# Refining a nanobody against an NTF2 family protein

The surface this nanobody covers is made of helices, strands and loops, and it mixes hydrophobic side chains with polar and charged ones. It belongs to a nuclear transport factor 2 (NTF2) family protein from Acidobacteriaceae. All structures and binding outcomes here are computer predictions, not measurements.

Target sequence: MVPSNLAANWIASWNSHDLDRVLAFYTDDFEMSSPHIVNIMGEPSGTLYGKPAIRAYWERAMGLFPGLHFTLETVYTGANSVVICYTNQAGRRCGEILFFNDEGKCFRSAGHYE

Starting nanobody: QVQLQESGGGLVQPGGSLTLSCAASGYDFGNLVIGWFRQAPGKENEGVAAISLVTGLTTYADSVKGRFTISRDNAKDTVYLRMNSLKPEDTAIYYCASGMFFSIDPSDYDYWGQGTQVTVSS

A model of the two together, with the target as the first chain:
């Protein structure tokens, strides 16, 4: 069961710029996909696996954009997933899907951008 | 919002030099690449140069190679186009633009400045 306050906490964790808080939502071996992985990390599949690789990606992105700030817009709830819709600091609309295991940890996620 | 403002345009004699500046704000992944473009009277918008803010790689249109240099400042908020050995055919409105793909194709760019006029004339 996904907690009703999960999206707000996810947004707050990103806005803290504390990647330990963000990574606490995820399993150690989680999968992350995004077109920005291609452009920022040079990975053609757009997919990374595990906390070490994904932390490196997130650290590089935060270094490129130190003013990162997300504003929660809405949340869509799936069977074992949520879609978090937000705007970033530049006013771009974004969506993040997170899939959860039975322990309530995210094992797969993907970023989507307008 | 990503915002871009060009400056540094003007009138210069053939063989002269100018440096254009592009100040950018509102950064996100829409600013992974900054490019310079130009539109001469009666012509289509064409790519001049681009720089990746991720890798620092640069690319140039063949018509400006060896004469123009794109660079950025250490604070990462301004991109420059140094134009040397200017020719009358370089006369155009110059635009800076940003996007996420390393390219000099204008269709790959999402955010555009208002432009600065460069005129090369005796």
């Amino acid at each position: 069961m996904v907690p009703s306050n999960l999206a707000a906490n996810w947004i707050a964790s990103w806005n803290s710029h504390d990647l330990d808080r963000v990574l606490a939502f995820y399993t150690d071996d989680f999968e992350m996909s995004s077109p920005h992985i291609v452009n920022i990390m040079g990975e053609p599949s757009g997919t990374l696996y595990g906390k070490p690789a994904i932390r490196a990606y997130w650290e590089r992105a935060m270094g490129l954009f130190p003013g990162l700030h997300f504003t929660l817009e809405t949340v869509y709830t799936g069977a074992n997933s949520v879609v978090i819709c937000y705007t970033n600091q530049a006013g771009r609309r974004c969506g993040e899907i997170l899939f959860f295991n039975d322990e309530g940890k995210c094992f797969r996620s993907a970023g989507h951008y307008e | 919002q990503v915002q871009l403002q060009e400056s540094g345009g003007g009138l210069v004699q053939p063989g002269g030099s100018l440096t254009l500046s592009c100040a950018a704000s509102g950064y996100d992944f829409g600013n992974l690449v900054i490019g310079w473009f130009r539109q001469a009277p009666g012509k289509e918008n064409e790519g001049v140069a681009a720089i990746s803010l991720v890798t620092g790689l640069t690319t140039y249109a063949d018509s400006v190679k060896g004469r123009f240099t794109i660079s950025r400042d250490n604070a990462k908020d301004t991109v420059y186009l140094r134009m040397n050995s200017l020719k009358p055919e370089d006369t155009a409105i110059y635009y800076c633009a940003s996007g996420m793909f390393f390219s000099i194709d204008p269709s790959d760019y999402d955010y555009w400045g208002q432009g600065t006029q460069v005129t090369v004339s005796s």

Residues are numbered sequentially along each chain, without an antibody numbering scheme. Each round changes the binder's CDR loops and is compared with the working design, the best so far.

## Round 1

Under tyrosine 111 to glutamine, in CDR3, predicted binding is worse. Tyr111 hydrogen-bonds to the target's Arg92 and lies against it, whereas the variant has no reliable placement. Glutamine can still form hydrogen bonds, so the missing ring may be the problem. The starting nanobody remains the working design.

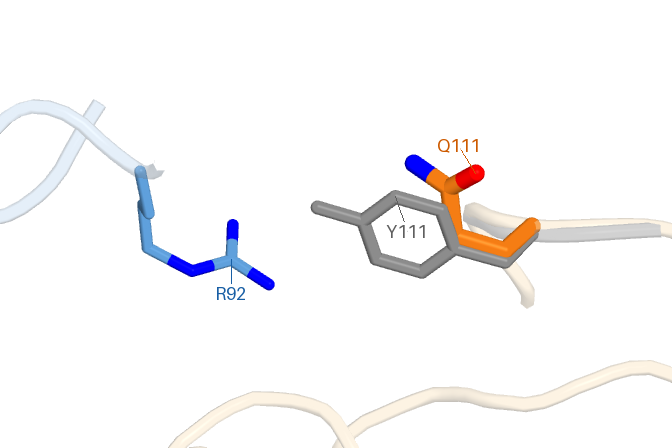
Tyrosine 111 to glutamine near Arg92, with the old side chain gray, the new one orange and target residues blue. Here and below, any dashes link polar atoms that lie close in one sampled model; only those that persist from model to model count as bonds in the text.

## Round 2

With methionine 100 to histidine and phenylalanine 101 to glutamine, both in CDR3, the modelled hold loosens. Met100 grazes the target's His36 and Asn39, and Phe101 rests on Asn39. Both replacements are more polar, and the resulting complex is uncertain. The pair is dropped.

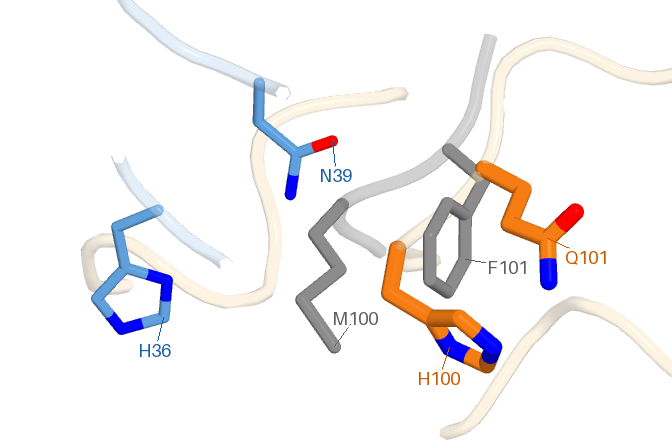
Methionine 100 to histidine and phenylalanine 101 to glutamine, with target His36 and Asn39.

## Round 3

Introducing phenylalanine 101 to glutamine alone decreases predicted affinity. The ring that met the target's Asn39 is gone, and no clear binding mode emerges. This change could account for the previous result without histidine, so Phe101 stays.

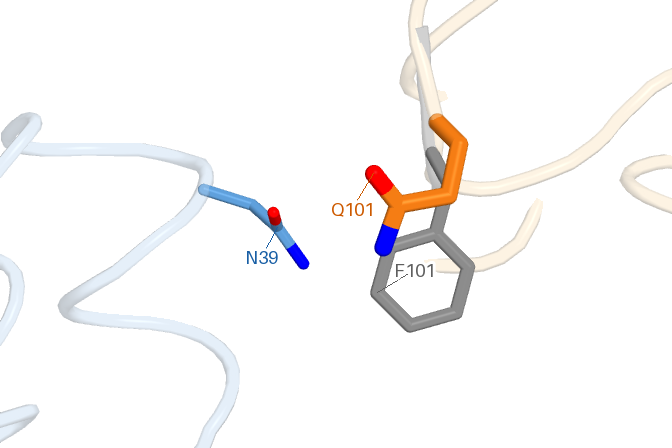
Phenylalanine 101 to glutamine beside target Asn39.

## Round 4

Carrying aspartate 28 to glycine, phenylalanine 29 to leucine and leucine 32 to asparagine, the nanobody is predicted to be a weaker binder. In CDR1, Asp28 hydrogen-bonds to the target's Asn88 and forms a salt bridge with Arg92. Phe29 contacts target His36, Phe65, Arg92 and Tyr113, while Leu32 covers Ile40 and Phe65. The discarded variant, which cannot be placed confidently, gives up charge and hydrophobic surface together.

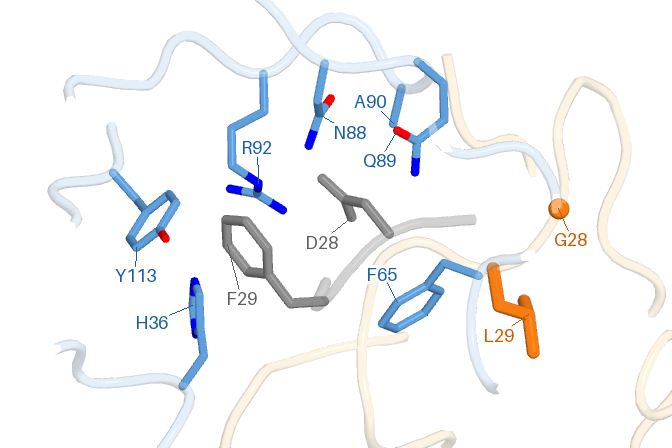
Phenylalanine 29 to leucine and aspartate 28 to glycine, with target residues including His36, Phe65, Asn88 and Arg92.

## Round 5

For phenylalanine 101 to tyrosine, the model suggests essentially unchanged binding. Tyr101 keeps no steady target contact, and the binder's Leu32 leaves target Ile40. These losses do not explain why tyrosine is tolerated when glutamine is not; perhaps a ring helps shape CDR3. Phenylalanine is retained.

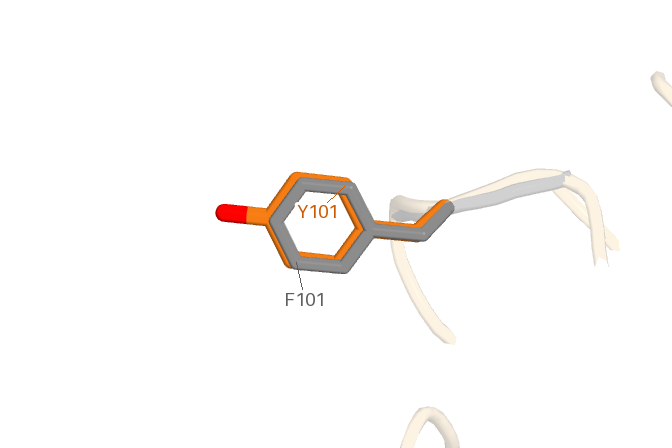
Phenylalanine 101 to tyrosine, with no target residue close enough to draw.

## Round 6

Carrying tyrosine 27 to histidine and phenylalanine 101 to leucine, the binder is expected to attach less firmly. Tyr27, in CDR1, leans on the target's Phe65 and hydrogen-bonds through its backbone to Gln89. Both replacements are smaller, and either might explain the poorly defined complex. Neither is kept.

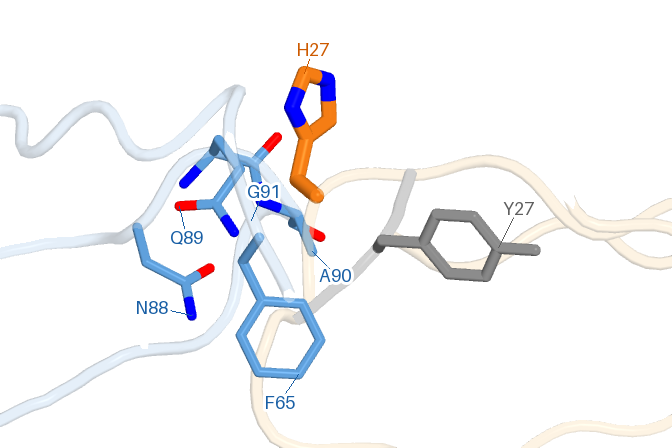
Tyrosine 27 to histidine, with target residues including Phe65 and Gln89.

## Round 7

Under tyrosine 27 to arginine, aspartate 28 to threonine and tyrosine 111 to valine, computed binding is worse. Asp28 and Tyr111 both engage the target's Arg92, so the variant removes two of its partners while adding a positive charge to CDR1. It finds no dependable position and is set aside.

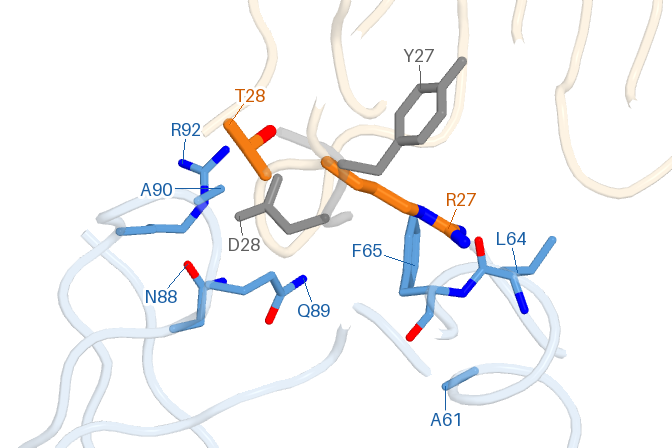
Aspartate 28 to threonine and tyrosine 27 to arginine, with target residues including Phe65, Asn88 and Arg92.

## Round 8

With glycine 26 to arginine, in CDR1, the predicted hold loosens. Gly26 only brushes the target's Ala90, and the variant's placement is uncertain. Arginine may be too bulky, or the loop may need glycine's flexibility. Glycine stays.

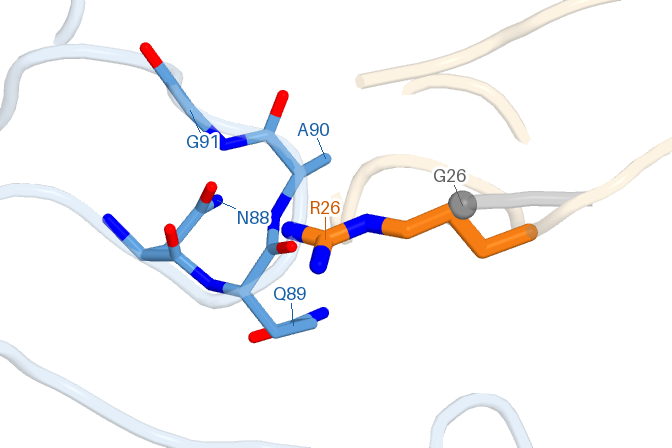
Glycine 26 to arginine near target Asn88, Gln89, Ala90 and Gly91.

## Round 9

Introducing phenylalanine 29 to tryptophan, phenylalanine 101 to tyrosine and tyrosine 111 to aspartate lowers predicted affinity. No trustworthy complex results. Tyr101 is tolerated alone, so suspicion falls on the larger ring at 29, near target His36 and Phe65, or the lost ring beside target Arg92. The working design stands.

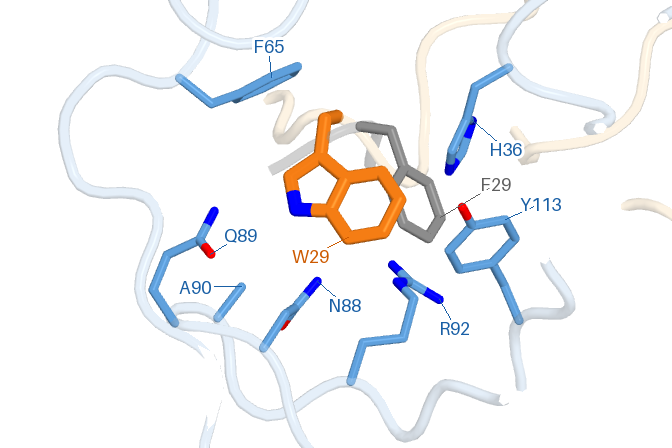
Phenylalanine 29 to tryptophan, with target residues including His36, Phe65, Arg92 and Tyr113.

## Round 10

Carrying glycine 30 to aspartate in CDR1 and methionine 100 to leucine in CDR3, the nanobody is predicted to be a stronger binder. Gly30 hardly reached the target's Arg92, but Asp30 forms a salt bridge with it and hydrogen-bonds to His36 and Asn88. Where methionine made glancing contacts, Leu100 settles against target Pro35, His36, Arg92 and Tyr113, with a backbone hydrogen bond to Asn39.

The binder also shifts. Its Gln1 and Tyr27 let go, while CDR2 gains contacts with target Asn39, Ile40 and Leu64. Charge pairing and closer packing may both contribute, and the two changes enter the working design together.

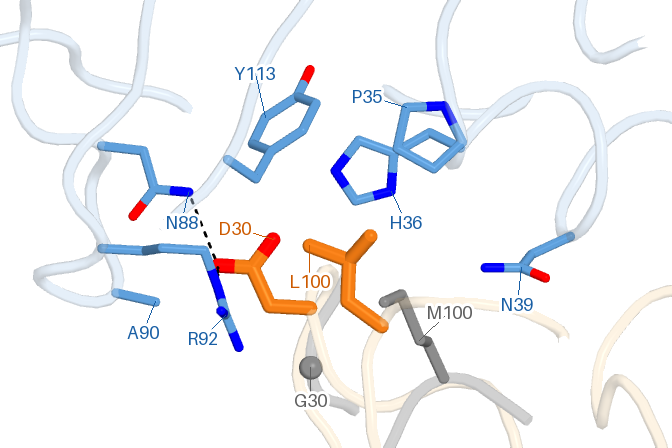
Methionine 100 to leucine and glycine 30 to aspartate, with target residues including His36, Asn88, Arg92 and Tyr113.

## Round 11

For leucine 100 to valine and aspartate 110 to lysine, the model suggests much poorer binding. Asp110, in CDR3, forms another salt bridge with the target's Arg92, which lysine would probably repel. Valine also has less reach than leucine. The variant lacks a credible placement and is discarded.

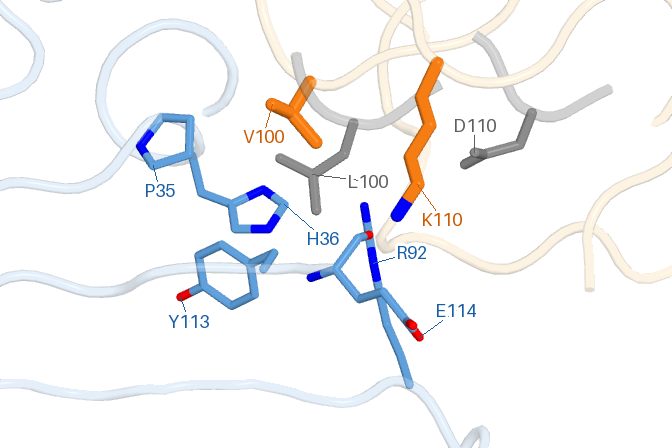
Leucine 100 to valine and aspartate 110 to lysine, with target residues including Pro35, Arg92 and Tyr113.

## Round 12

Carrying leucine 32 to tryptophan, the binder is expected to attach less firmly. Trp32 keeps the target's Phe65 but trades Ile40 for Leu64, and the binder's Phe29 loses target His36, Ile40 and Ala61. The large ring seems to displace its neighbour, so leucine remains.

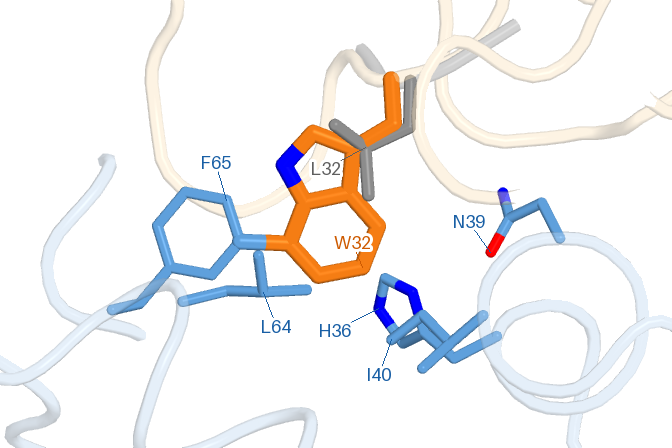
Leucine 32 to tryptophan, with target residues including Ile40, Leu64 and Phe65.

## Round 13

Under aspartate 30 to glycine and leucine 100 to arginine, predicted binding is worse. Gly30 loses the salt bridge and hydrogen bonds, merely skimming target Phe65. Arg100 hydrogen-bonds to the backbone of target Glu114 but brings a like charge close to Arg92. The binder's Asp28 pairs with Arg92 again, apparently without compensating. Both changes are dropped.

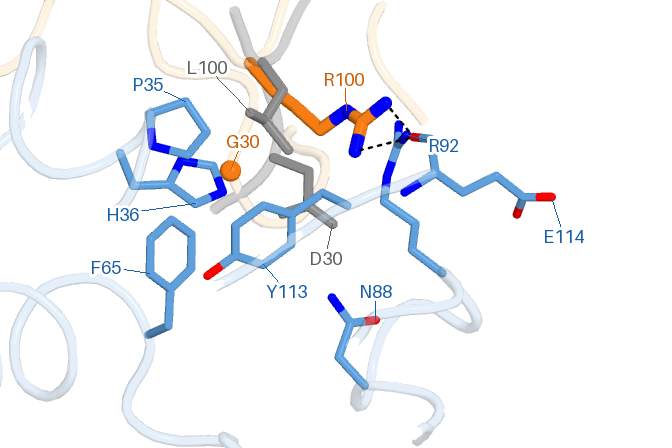
Leucine 100 to arginine and aspartate 30 to glycine, with target residues including Phe65, Arg92 and Glu114.

## Round 14

With leucine 57 to aspartate, in CDR2, the modelled hold loosens sharply. Leu57 lightly touches the target's Val38 and Gly42, and the variant has no convincing bound position. Such light contacts hardly explain the loss, though an unpaired charge beside valine may be costly. Leucine is kept.

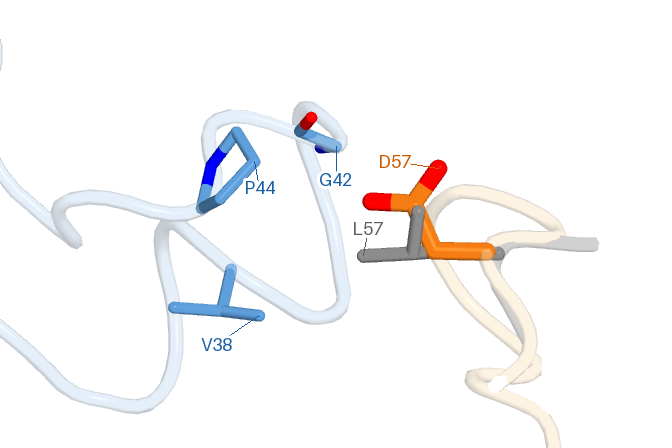
Leucine 57 to aspartate near target Val38, Gly42 and Pro44.

## Round 15

Introducing phenylalanine 29 to methionine, threonine 55 to alanine and threonine 58 to aspartate greatly increases predicted affinity. Flexible Met29 keeps the target's His36, Ile40 and Phe65, giving up Ala61. In CDR2, Thr55 lay on target Ile40, Met41 and Gly42; the smaller Ala55 instead meets Asn39 and forms a backbone-to-backbone hydrogen bond with it. Position 58 has no steady contact before or after.

Elsewhere, the binder's Ser52 loses its hydrogen bond to target Asn39, Leu32 gains contact with Asn39, and Asp30 adds a backbone hydrogen bond to Arg92. The loops may fit more closely, but no single change can be credited. All three join the working design.

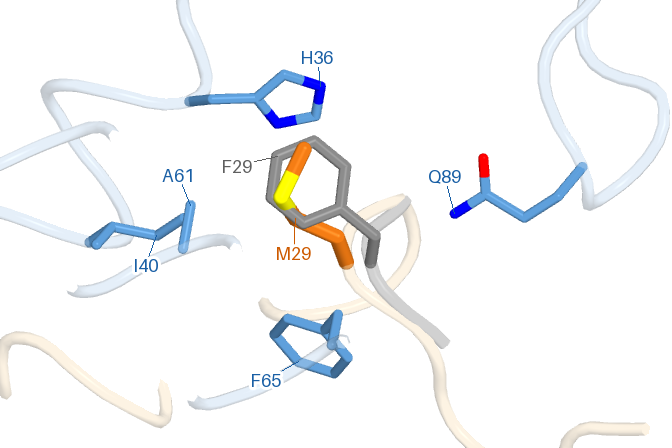
Phenylalanine 29 to methionine, with target residues including His36, Ile40, Ala61 and Phe65.

## Round 16

Carrying tyrosine 27 to phenylalanine, methionine 29 to phenylalanine and alanine 55 to arginine, the nanobody is predicted to be a much weaker binder. Tyr27 no longer contacts the target steadily, so the other two are likelier causes. Arginine could crowd the backbone bond to target Asn39, though the complex is too uncertain to tell. None is kept.

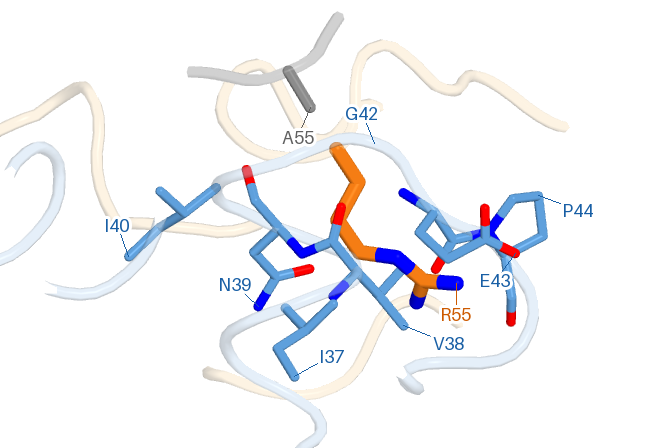
Alanine 55 to arginine, with target residues including Val38, Asn39 and Ile40.

## Round 17

For aspartate 30 to glycine and asparagine 31 to valine, the model suggests far poorer binding. Asp30 engaged target His36, Asn88 and Arg92, and Asn31 grazed Arg92; neither replacement holds a contact. The binder's Met29 also loses target His36, and Leu100 loses Tyr113. Losing aspartate is the likelier cause, although valine is not tested alone. The pair is rejected.

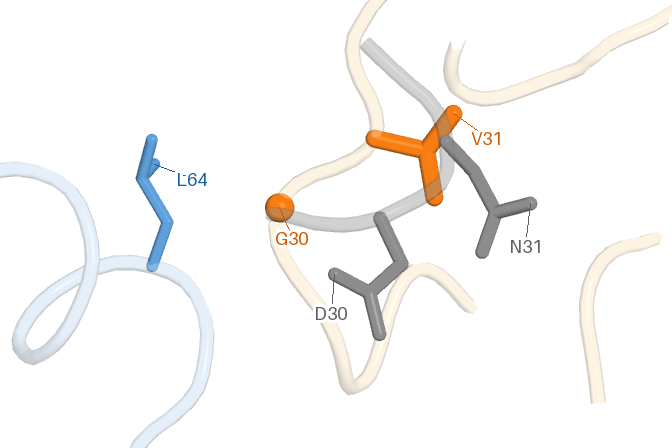
Aspartate 30 to glycine and asparagine 31 to valine, with target Leu64.

## Round 18

Carrying serine 52 to threonine, in CDR2, the binder is expected to attach more firmly. Ser52 scarcely meets the target's Asn39, whereas Thr52 sits against it. The extra methyl group probably fills a small gap, and the change is kept.

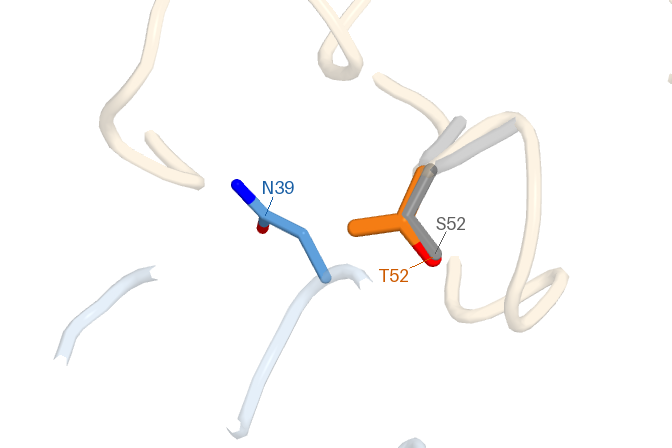
Serine 52 to threonine beside target Asn39.

## What the target wants

The best design carries Met29, Asp30, Thr52, Ala55, Asp58 and Leu100. It is predicted to bind far better than the start, through a confidently modelled interface.

Final nanobody: QVQLQESGGGLVQPGGSLTLSCAASGYDMDNLVIGWFRQAPGKENEGVAAITLVAGLDTYADSVKGRFTISRDNAKDTVYLRMNSLKPEDTAIYYCASGLFFSIDPSDYDYWGQGTQVTVSS

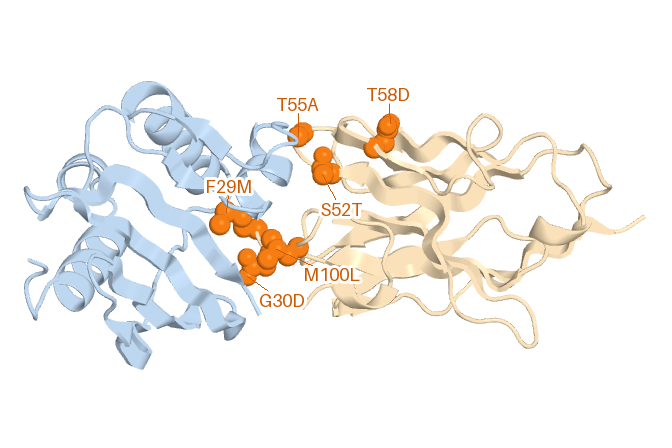
The final complex, with the target pale blue, the binder pale orange and side chains that differ from the start as orange spheres.

The predictions favor acidic partners for the target's Arg92, supplied by the binder's Asp30 and Asp110. They favor medium-sized hydrophobic side chains at binder positions 29 and 32, over target Ile40 and Phe65, and leucine at 100, against Pro35, His36 and Tyr113. Around target Asn39, compact Thr52 and Ala55 fit well. The binder's Val54, Leu57, Phe101 and Phe102 complete the nonpolar rim.

As single changes, the predictions disfavor tryptophan at 32, aspartate at 57 and, in the starting design, arginine at 26 or glutamine at 101 or 111. From combined changes, they also argue against removing Asp30, putting a long side chain at 55, or placing positive charge near the target's Arg92.